Client: How does a small protein grip a surface that mixes greasy side chains with a strand's polar backbone? My target is an alpha/beta fold hydrolase from Hyphomicrobiales, and I have a 66-residue minibinder.

Target: MFEGFESGRIAVDGVEIAYVAAGAGEPLLMLHGFPQTKALWARIAPELVALGYRVICADLRGYGASDKPPARADLTNYSFRAMAADQLGLMKTLGHERFHLAGHHRGARVAHRLALDHPAAVASVTLMDIVPTAVMLGDLRREVAQSYWHWFFLAQPALPGANDRSQSRSLL

Starting binder: SDYTVIVIRLGGIIFLFVFFVVPAKGNRIPVTVIKIFPDSPDRTDEEVQEIADDATKEVVDDFNNN

The predicted pose of the binder on its target:
Amino acid sequence: MFEGFESGRIAVDGVEIAYVAAGAGEPLLMLHGFPQTKALWARIAPELVALGYRVICADLRGYGASDKPPARADLTNYSFRAMAADQLGLMKTLGHERFHLAGHHRGARVAHRLALDHPAAVASVTLMDIVPTAVMLGDLRREVAQSYWHWFFLAQPALPGANDRSQSRSLL
Amino acid sequence: SDYTVIVIRLGGIIFLFVFFVVPAKGNRIPVTVIKIFPDSPDRTDEEVQEIADDATKEVVDDFNNN
């Protein structure tokens, strides 16, 4: 699982956040949902590395190998805003001031909050109901036509109607 | 203000991809939403498109209203 990825833990305002990372190129942070961990991304993350991303998969506060501080009575230390700040701090500590962001389920809520609270740090955001398998991505690539074959791996910056026609042309 | 939608029927699943751009604090953030729905052999393409259209409106409204 995550063969060839580096792993680490970084303290962000006293909360240690566990992550794995691999690749070079534009940074992409991937956030799991309830009740998973970063392991959710184990099959898709190598595919994104092969497409030229630097992929970072992190455990949310309270999950996996990240710290699990006691919940406050008002639960504010487990808000999406608090969890989003953790992930921003992780990425900044890793030297990534601006990055692509992907989230599944609860991680999609965290990603959404991160993008709204810290938009200058977010190059794009992808929100998912389901994490596509390598097989599903292969099948979808075949069904979408060649002019859009990168959409499912590069849904963040280069999509038609999203914002950047120059990136779409480079993929076509 | 507009969005792009792709709907794919594959493997008993309806895949919905919605692409749009959201302004936030002087930035423009490209957003992709990927949703799935169960499919069945009895559904026509028109019925699937109606499911997709309803879900697309919900997705865009939910994101803008956060």

Consultant: It has to cover the greasy groups without leaving polar ones buried and unpaired. Here the binder's third strand pairs with the target's strand around V125 to D129, while its other strands face neighbouring helices. Every structure and binding outcome we discuss is computed, not measured. Residues numbered above 100 are the target's, and the rest are the binder's. Each step alters the template, the best design so far.

Client: In which direction do F to Q at position 19 and R to Q at position 28 push binding?

Consultant: Downward, by prediction. F19, on the second strand, lies against target W151 and L159, whereas Q19 only grazes A155 and Q156, and the binder shifts. Position 28 makes no lasting contact either way. Replacing a greasy ring with a polar amide is the likelier cost.

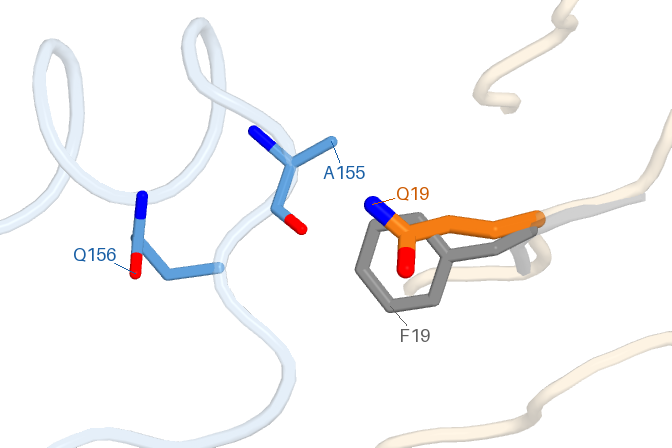
F to Q at position 19 near target A155 and Q156, with the old side chain gray, the new one orange and target residues blue. These views use one predicted model apiece and draw its polar contacts as dashes; the text goes by what most predictions agree on, which may be fewer bonds.

Client: Are L to M at position 10 and F to L at position 63 likely to hurt the interaction?

Consultant: No, it probably stays the same, so the template stands. On the first strand, M10 meets target Y148 in place of D139 and L140. In the helix, L63 still touches H112 but loses the backbone hydrogen bond to it and the contact with L127. Both positions stay hydrophobic, which may explain the tolerance.

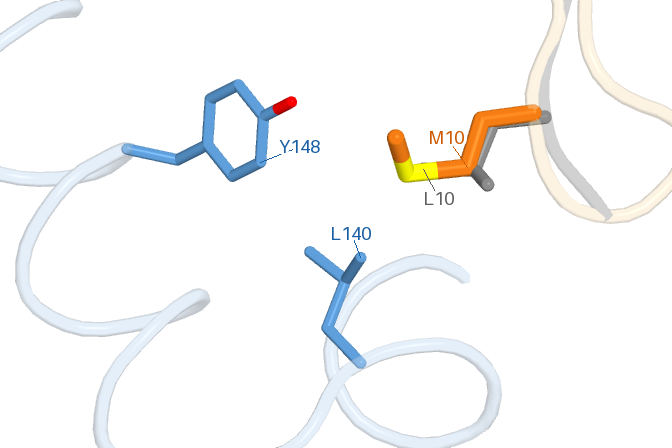
L to M at position 10, with target L140 and Y148.

Client: Would you expect T to I at position 32 and V to K at position 33 to loosen the hold?

Consultant: Yes, it is predicted to loosen greatly, with no reliable placement of the binder. In the template, T32 pairs backbones with target V125 and L127 and hydrogen-bonds to the A155 backbone, while V33 rests on L127. Losing a hydroxyl or putting a charge against leucine could each disrupt this central stretch.

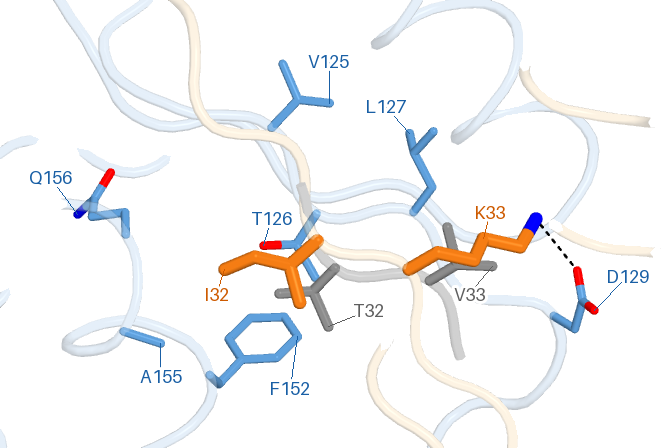
T to I at position 32 and V to K at position 33, with target V125, L127 and A155.

Client: What consequence do F to Y at position 19 and I to H at position 29 have?

Consultant: Modelled binding becomes much weaker, and no trustworthy arrangement emerges. F19 has hydrophobic partners in target W151 and L159, and I29, on the third strand, nestles against A115, P119 and S124. Both substitutions bring polar atoms into largely nonpolar contacts, but their effects cannot be separated.

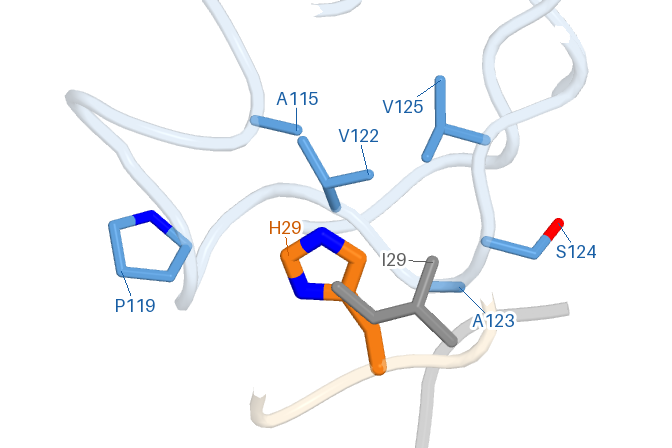
I to H at position 29, with target A115, P119 and S124.

Client: What verdict would you give A to N at position 24 and N to D at position 27?

Consultant: Unfavourable; predicted binding goes down. N24 keeps the contact with target P119, but D27 only brushes P119 and A120. The binder shifts, and K25 loses its hydrogen bond to the D117 backbone. Proline and alanine side chains offer a carboxylate no compensation for shedding water, which may contribute.

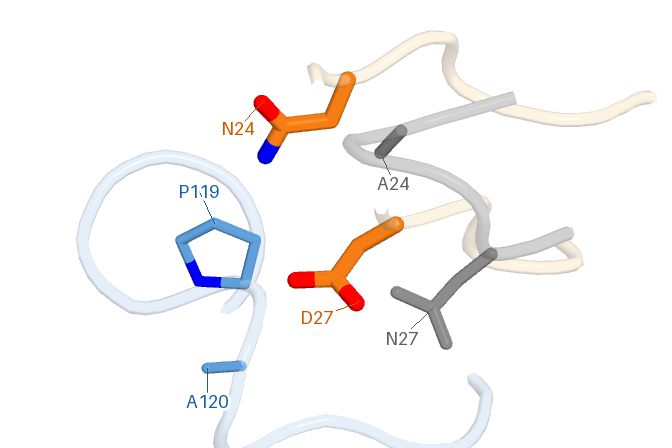
A to N at position 24 and N to D at position 27, with target P119 and A120.

Client: Which way do T to L at position 4 and I to F at position 34 push binding?

Consultant: Downward, in the model. L4 gains a contact with target Q167. F34 preserves the backbone pairing with L127 and D129 and reaches I130, W149 and F152, but leaves T126. The binder moves, and I8, F15 and F19 lose hydrophobic partners, so the added bulk may cost more than it gains.

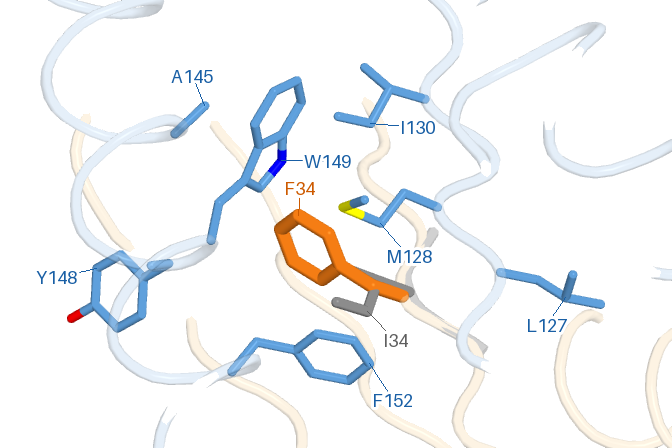
I to F at position 34, with target M128, I130, W149 and F152.

Client: Could you tell me whether V to I at position 31 and P to D at position 38 hurt the interaction?

Consultant: Yes, they likely do. I31 touches target V125 just as valine does, and position 38, at the far end of that strand, stays uninvolved. The binder shifts, with I8 leaving L140 and F15 leaving M136, but the local contacts do not explain why.

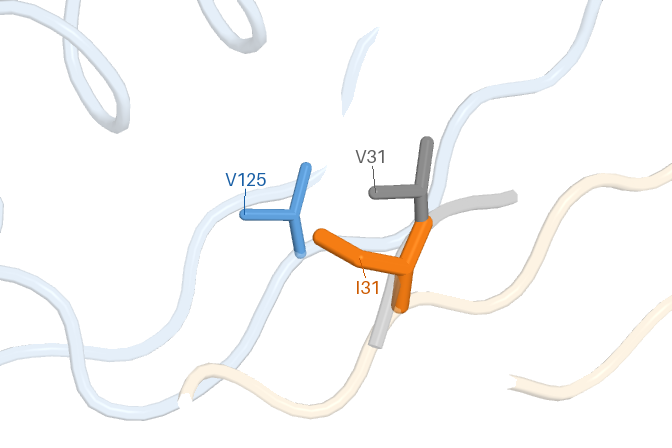
V to I at position 31, with target V125.

Client: Would V to P at position 21 and S to D at position 40 loosen the hold?

Consultant: Yes, the predicted loosening is large. Neither position has a steady target contact before or after, yet the binder moves and A24 leaves target P119. Proline lacks a backbone NH and may distort the second strand, though the loop substitution at 40 could share the blame.

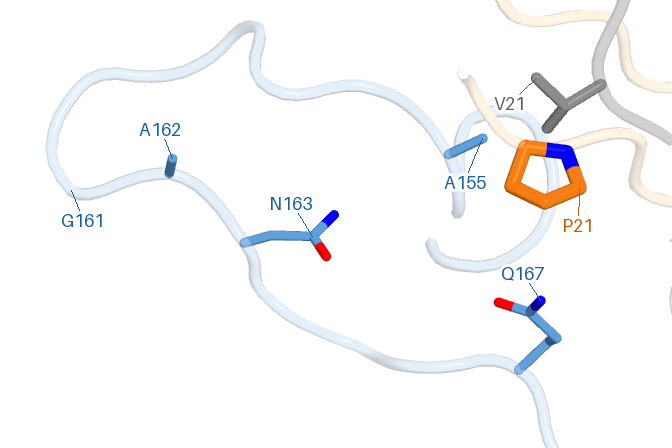
V to P at position 21, with target A155, G161 and A162.

Client: What do Y to N at position 3 and A to Y at position 24 do to binding?

Consultant: Predicted binding becomes stronger, and this is the new template. Position 3 stays clear of the target. Where alanine touches only P119, Y24 also covers L116 and hydrogen-bonds to its backbone. Tyrosine offers both a nonpolar face and a hydroxyl, making it the plausible contributor, although the shifted binder also brings I13 against R141 and A145.

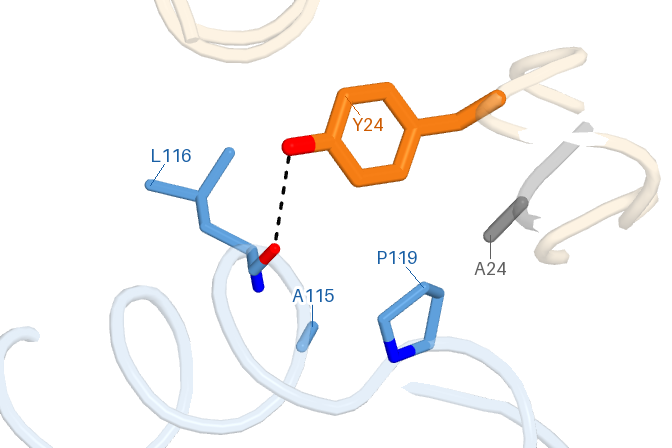
A to Y at position 24, with target A115, L116 and P119.

Client: What is your verdict on I to V at position 8 and I to V at position 29?

Consultant: Unfavourable; computed binding falls. In this template, I8 on the first strand reaches target F152 and L172, while V8 holds neither. V29 still touches P119. Each substitution removes just one carbon, and the contacts suggest that the lost reach matters more at 8.

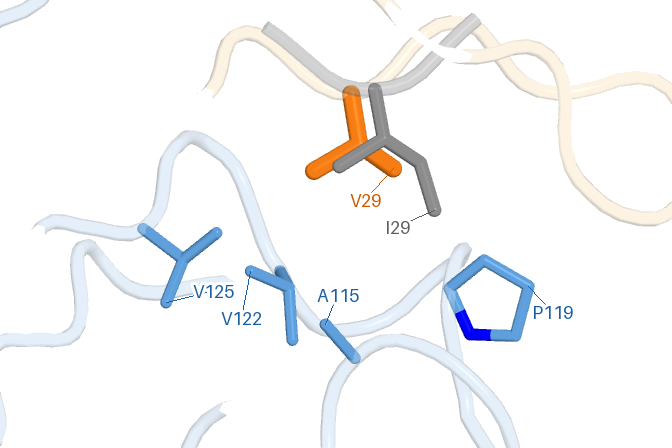
I to V at position 29, with target A115, P119 and V125.

Client: In which direction do K to E at position 25 and N to D at position 66 move binding?

Consultant: Downward, the prediction says. The loop residue K25 leans on target P119, a contact E25 lacks, and N27 also comes away from it. D66, like asparagine, merely skims R113 and L116, forming no salt bridge. The extra negative charge seems to buy nothing.

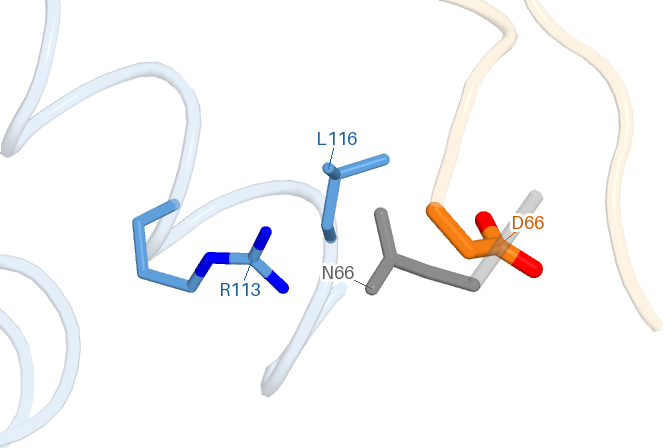
N to D at position 66, with target R113 and L116.

Client: Are V to T at position 21 and N to H at position 27 likely to hurt the interaction?

Consultant: No, they are predicted to help, and both join the template. T21, like valine, suits a strand and has no steady target contact. H27 extends the contact at P119 to A120, perhaps because its flat ring covers more surface. The binder also resettles, with I6 meeting F152 and F19 meeting F152 and L159, so credit is uncertain.

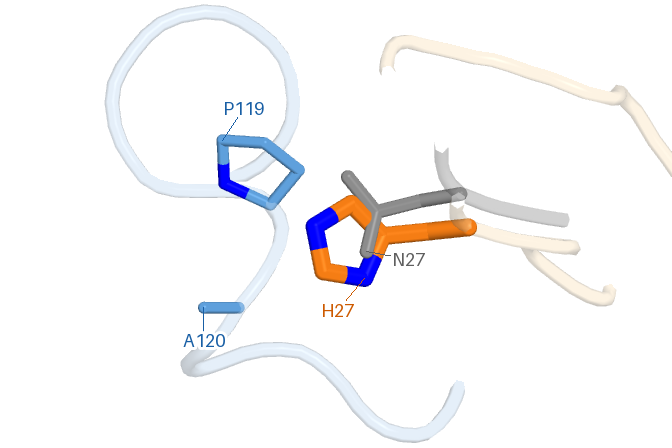
N to H at position 27, with target P119 and A120.

Client: Do you expect T to F at position 32 and F to Y at position 37 to loosen the hold?

Consultant: Yes, it loosens in the model. F32 keeps the strand pairing and adds target W151, F152 and A155, but Y37 loses the contact with V131. As the binder shifts, I6 leaves F152 and Y24 loses its hydrogen bond. The new ring at 32 may be displacing useful contacts.

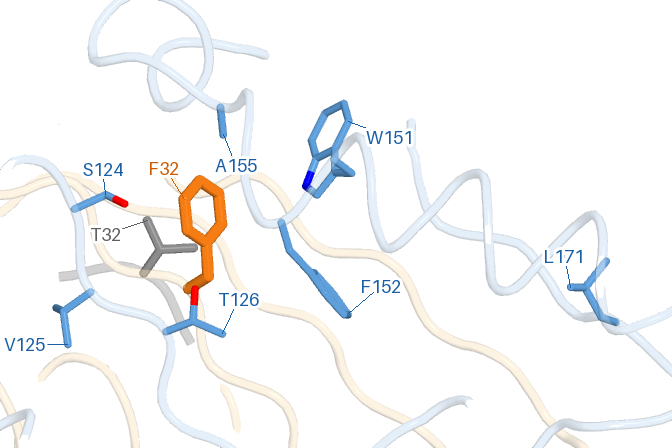
T to F at position 32, with target T126, W151, F152 and A155.

Client: What consequence do L to T at position 10 and P to D at position 38 have?

Consultant: Essentially none; predicted binding is unchanged, and the template stays. Neither original residue has a steady contact here. T10 just grazes target V144 and Y148, and D38 remains free. Some contacts with F152 rearrange, but both positions appear peripheral in this template.

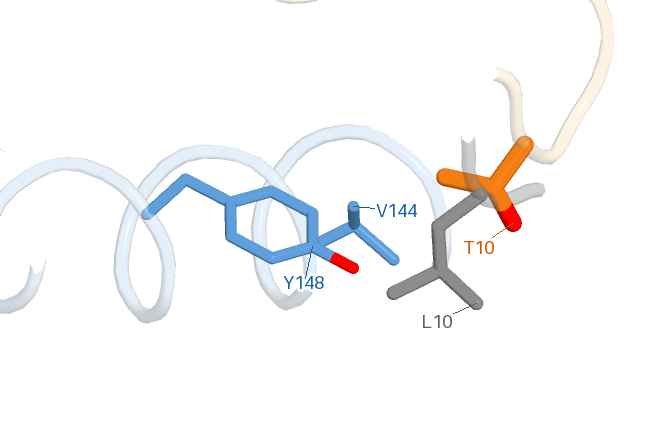
L to T at position 10, with target V144 and Y148.

Client: How would you judge I to L at position 29 and I to L at position 36?

Consultant: Very unfavourable; predicted binding drops sharply. L29 makes fuller contact than isoleucine, with target V122, S124 and V125. However, I36 pairs backbones with D129 and V131 and sits against I130 and W149, all of which L36 gives up for P132 and Y148. I6, F17 and F19 also leave F152. Isoleucine's branching near the backbone favours strands, so leucine may let the pairing fray.

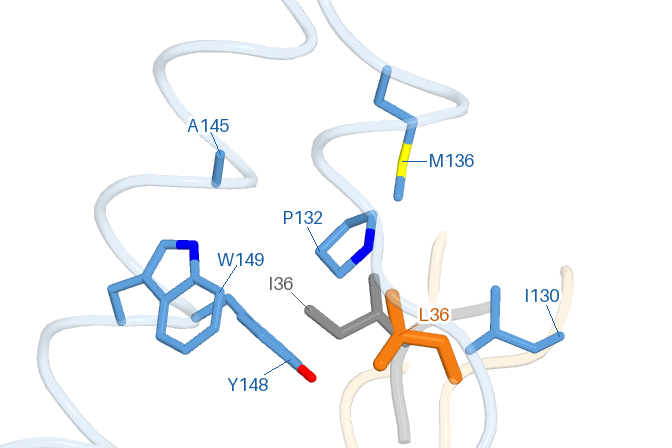
I to L at position 36, with target I130, P132, Y148 and W149.

Client: Which way do I to K at position 6 and Y to K at position 24 push binding?

Consultant: Downward, as modelled. I6, on the first strand, contacts target F152 and L159, and K6 keeps neither. K24 still lies along L116 and P119 but lacks tyrosine's hydrogen bond. Both patches are nonpolar, so a charged tip is probably a poor fit.

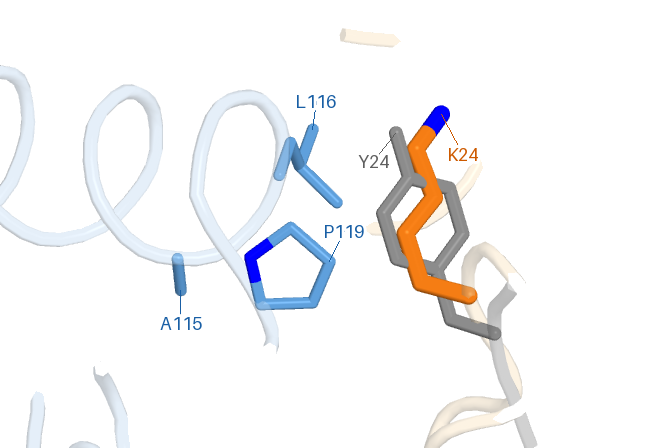
Y to K at position 24, with target A115, L116 and P119.

Client: Are F to T at position 17 and F to Y at position 20 likely to harm the interaction?

Consultant: Yes, they are expected to. F17, on the second strand, rests against target F152, whereas T17 scarcely reaches Y148 and W151. I6 loses F152 too. Position 20 makes no steady contact with either ring, so the missing aromatic surface at 17 is the likelier cause.

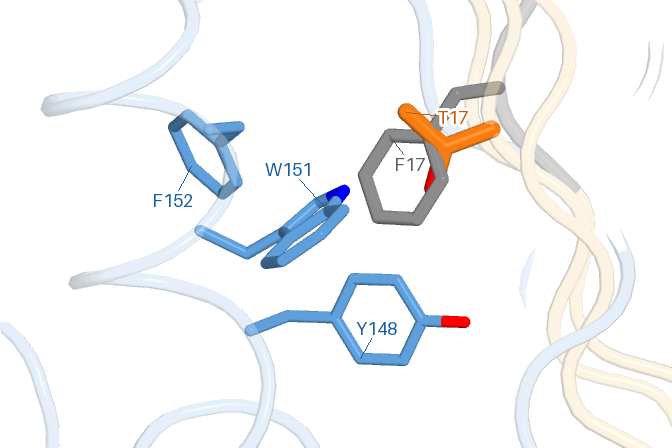
F to T at position 17, with target Y148, W151 and F152.

Client: Would I to W at position 34 and F to Y at position 37 loosen the hold?

Consultant: Yes, a looser hold is predicted. W34 retains isoleucine's backbone pairing and its contacts with target T126, M128, W149 and F153, and adds F152. Y37 only brushes V131, and F19 loses L159. Crowding at 34 would fit the phenylalanine result too, but the hydroxyl at 37 may also matter.

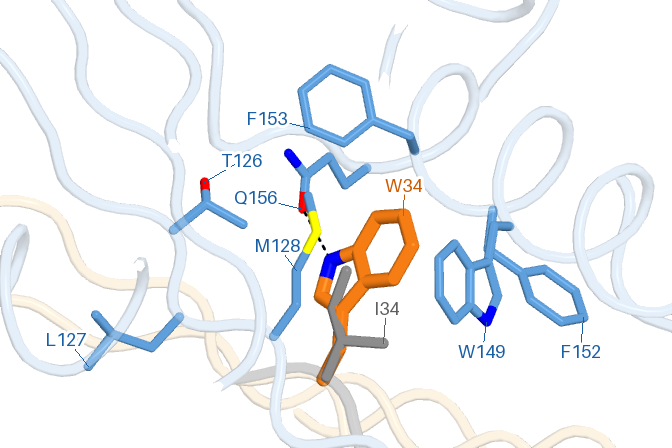
I to W at position 34, with target M128, W149, F152 and F153.

Client: Which design comes out best overall?

Consultant: The one carrying Y to N at position 3, V to T at position 21, A to Y at position 24 and N to H at position 27. Its predicted binding is far better than the starting binder's, and its interface is confidently modelled.

Final binder: SDNTVIVIRLGGIIFLFVFFTVPYKGHRIPVTVIKIFPDSPDRTDEEVQEIADDATKEVVDDFNNN

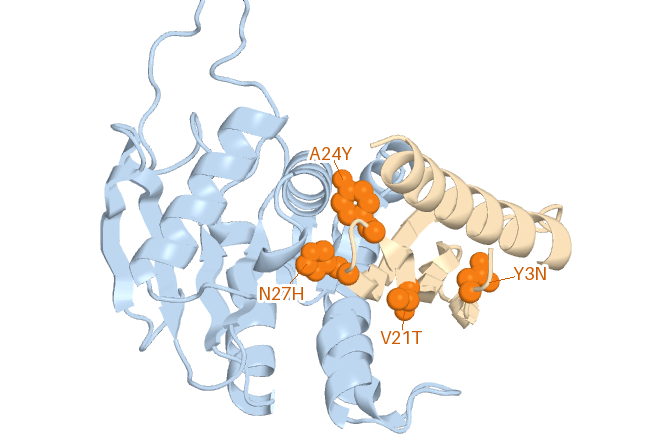
The whole final complex, with the target pale blue, the binder pale orange and side chains that differ from the start as orange spheres.

Client: So what does this target want from a binder?

Consultant: The predictions favour a strand whose backbone at positions 30, 32, 34 and 36 pairs with target V125, L127, D129 and V131. Threonine at 32 and isoleucine at 34 and 36 suit it, with K35 forming a salt bridge to D129 and F37 covering V131.

On one flank, they favour hydrophobic I6, F17 and F19 around target F152 and L159, with I8 against Y148. On the other, they favour rings, Y24 and H27, over L116, P119 and A120, with Y24 hydrogen-bonding to the backbone and F63 lying nearby against H112.

Since substitutions come in pairs, individual lessons remain inferences. The predictions argue against charged or polar replacements on the greasy patches, proline within the second strand, large rings at 32 or 34, and swapping the isoleucines at 29 and 36. Additional contacts at one position often accompany losses elsewhere, so judge each side chain by the fit of the whole interface.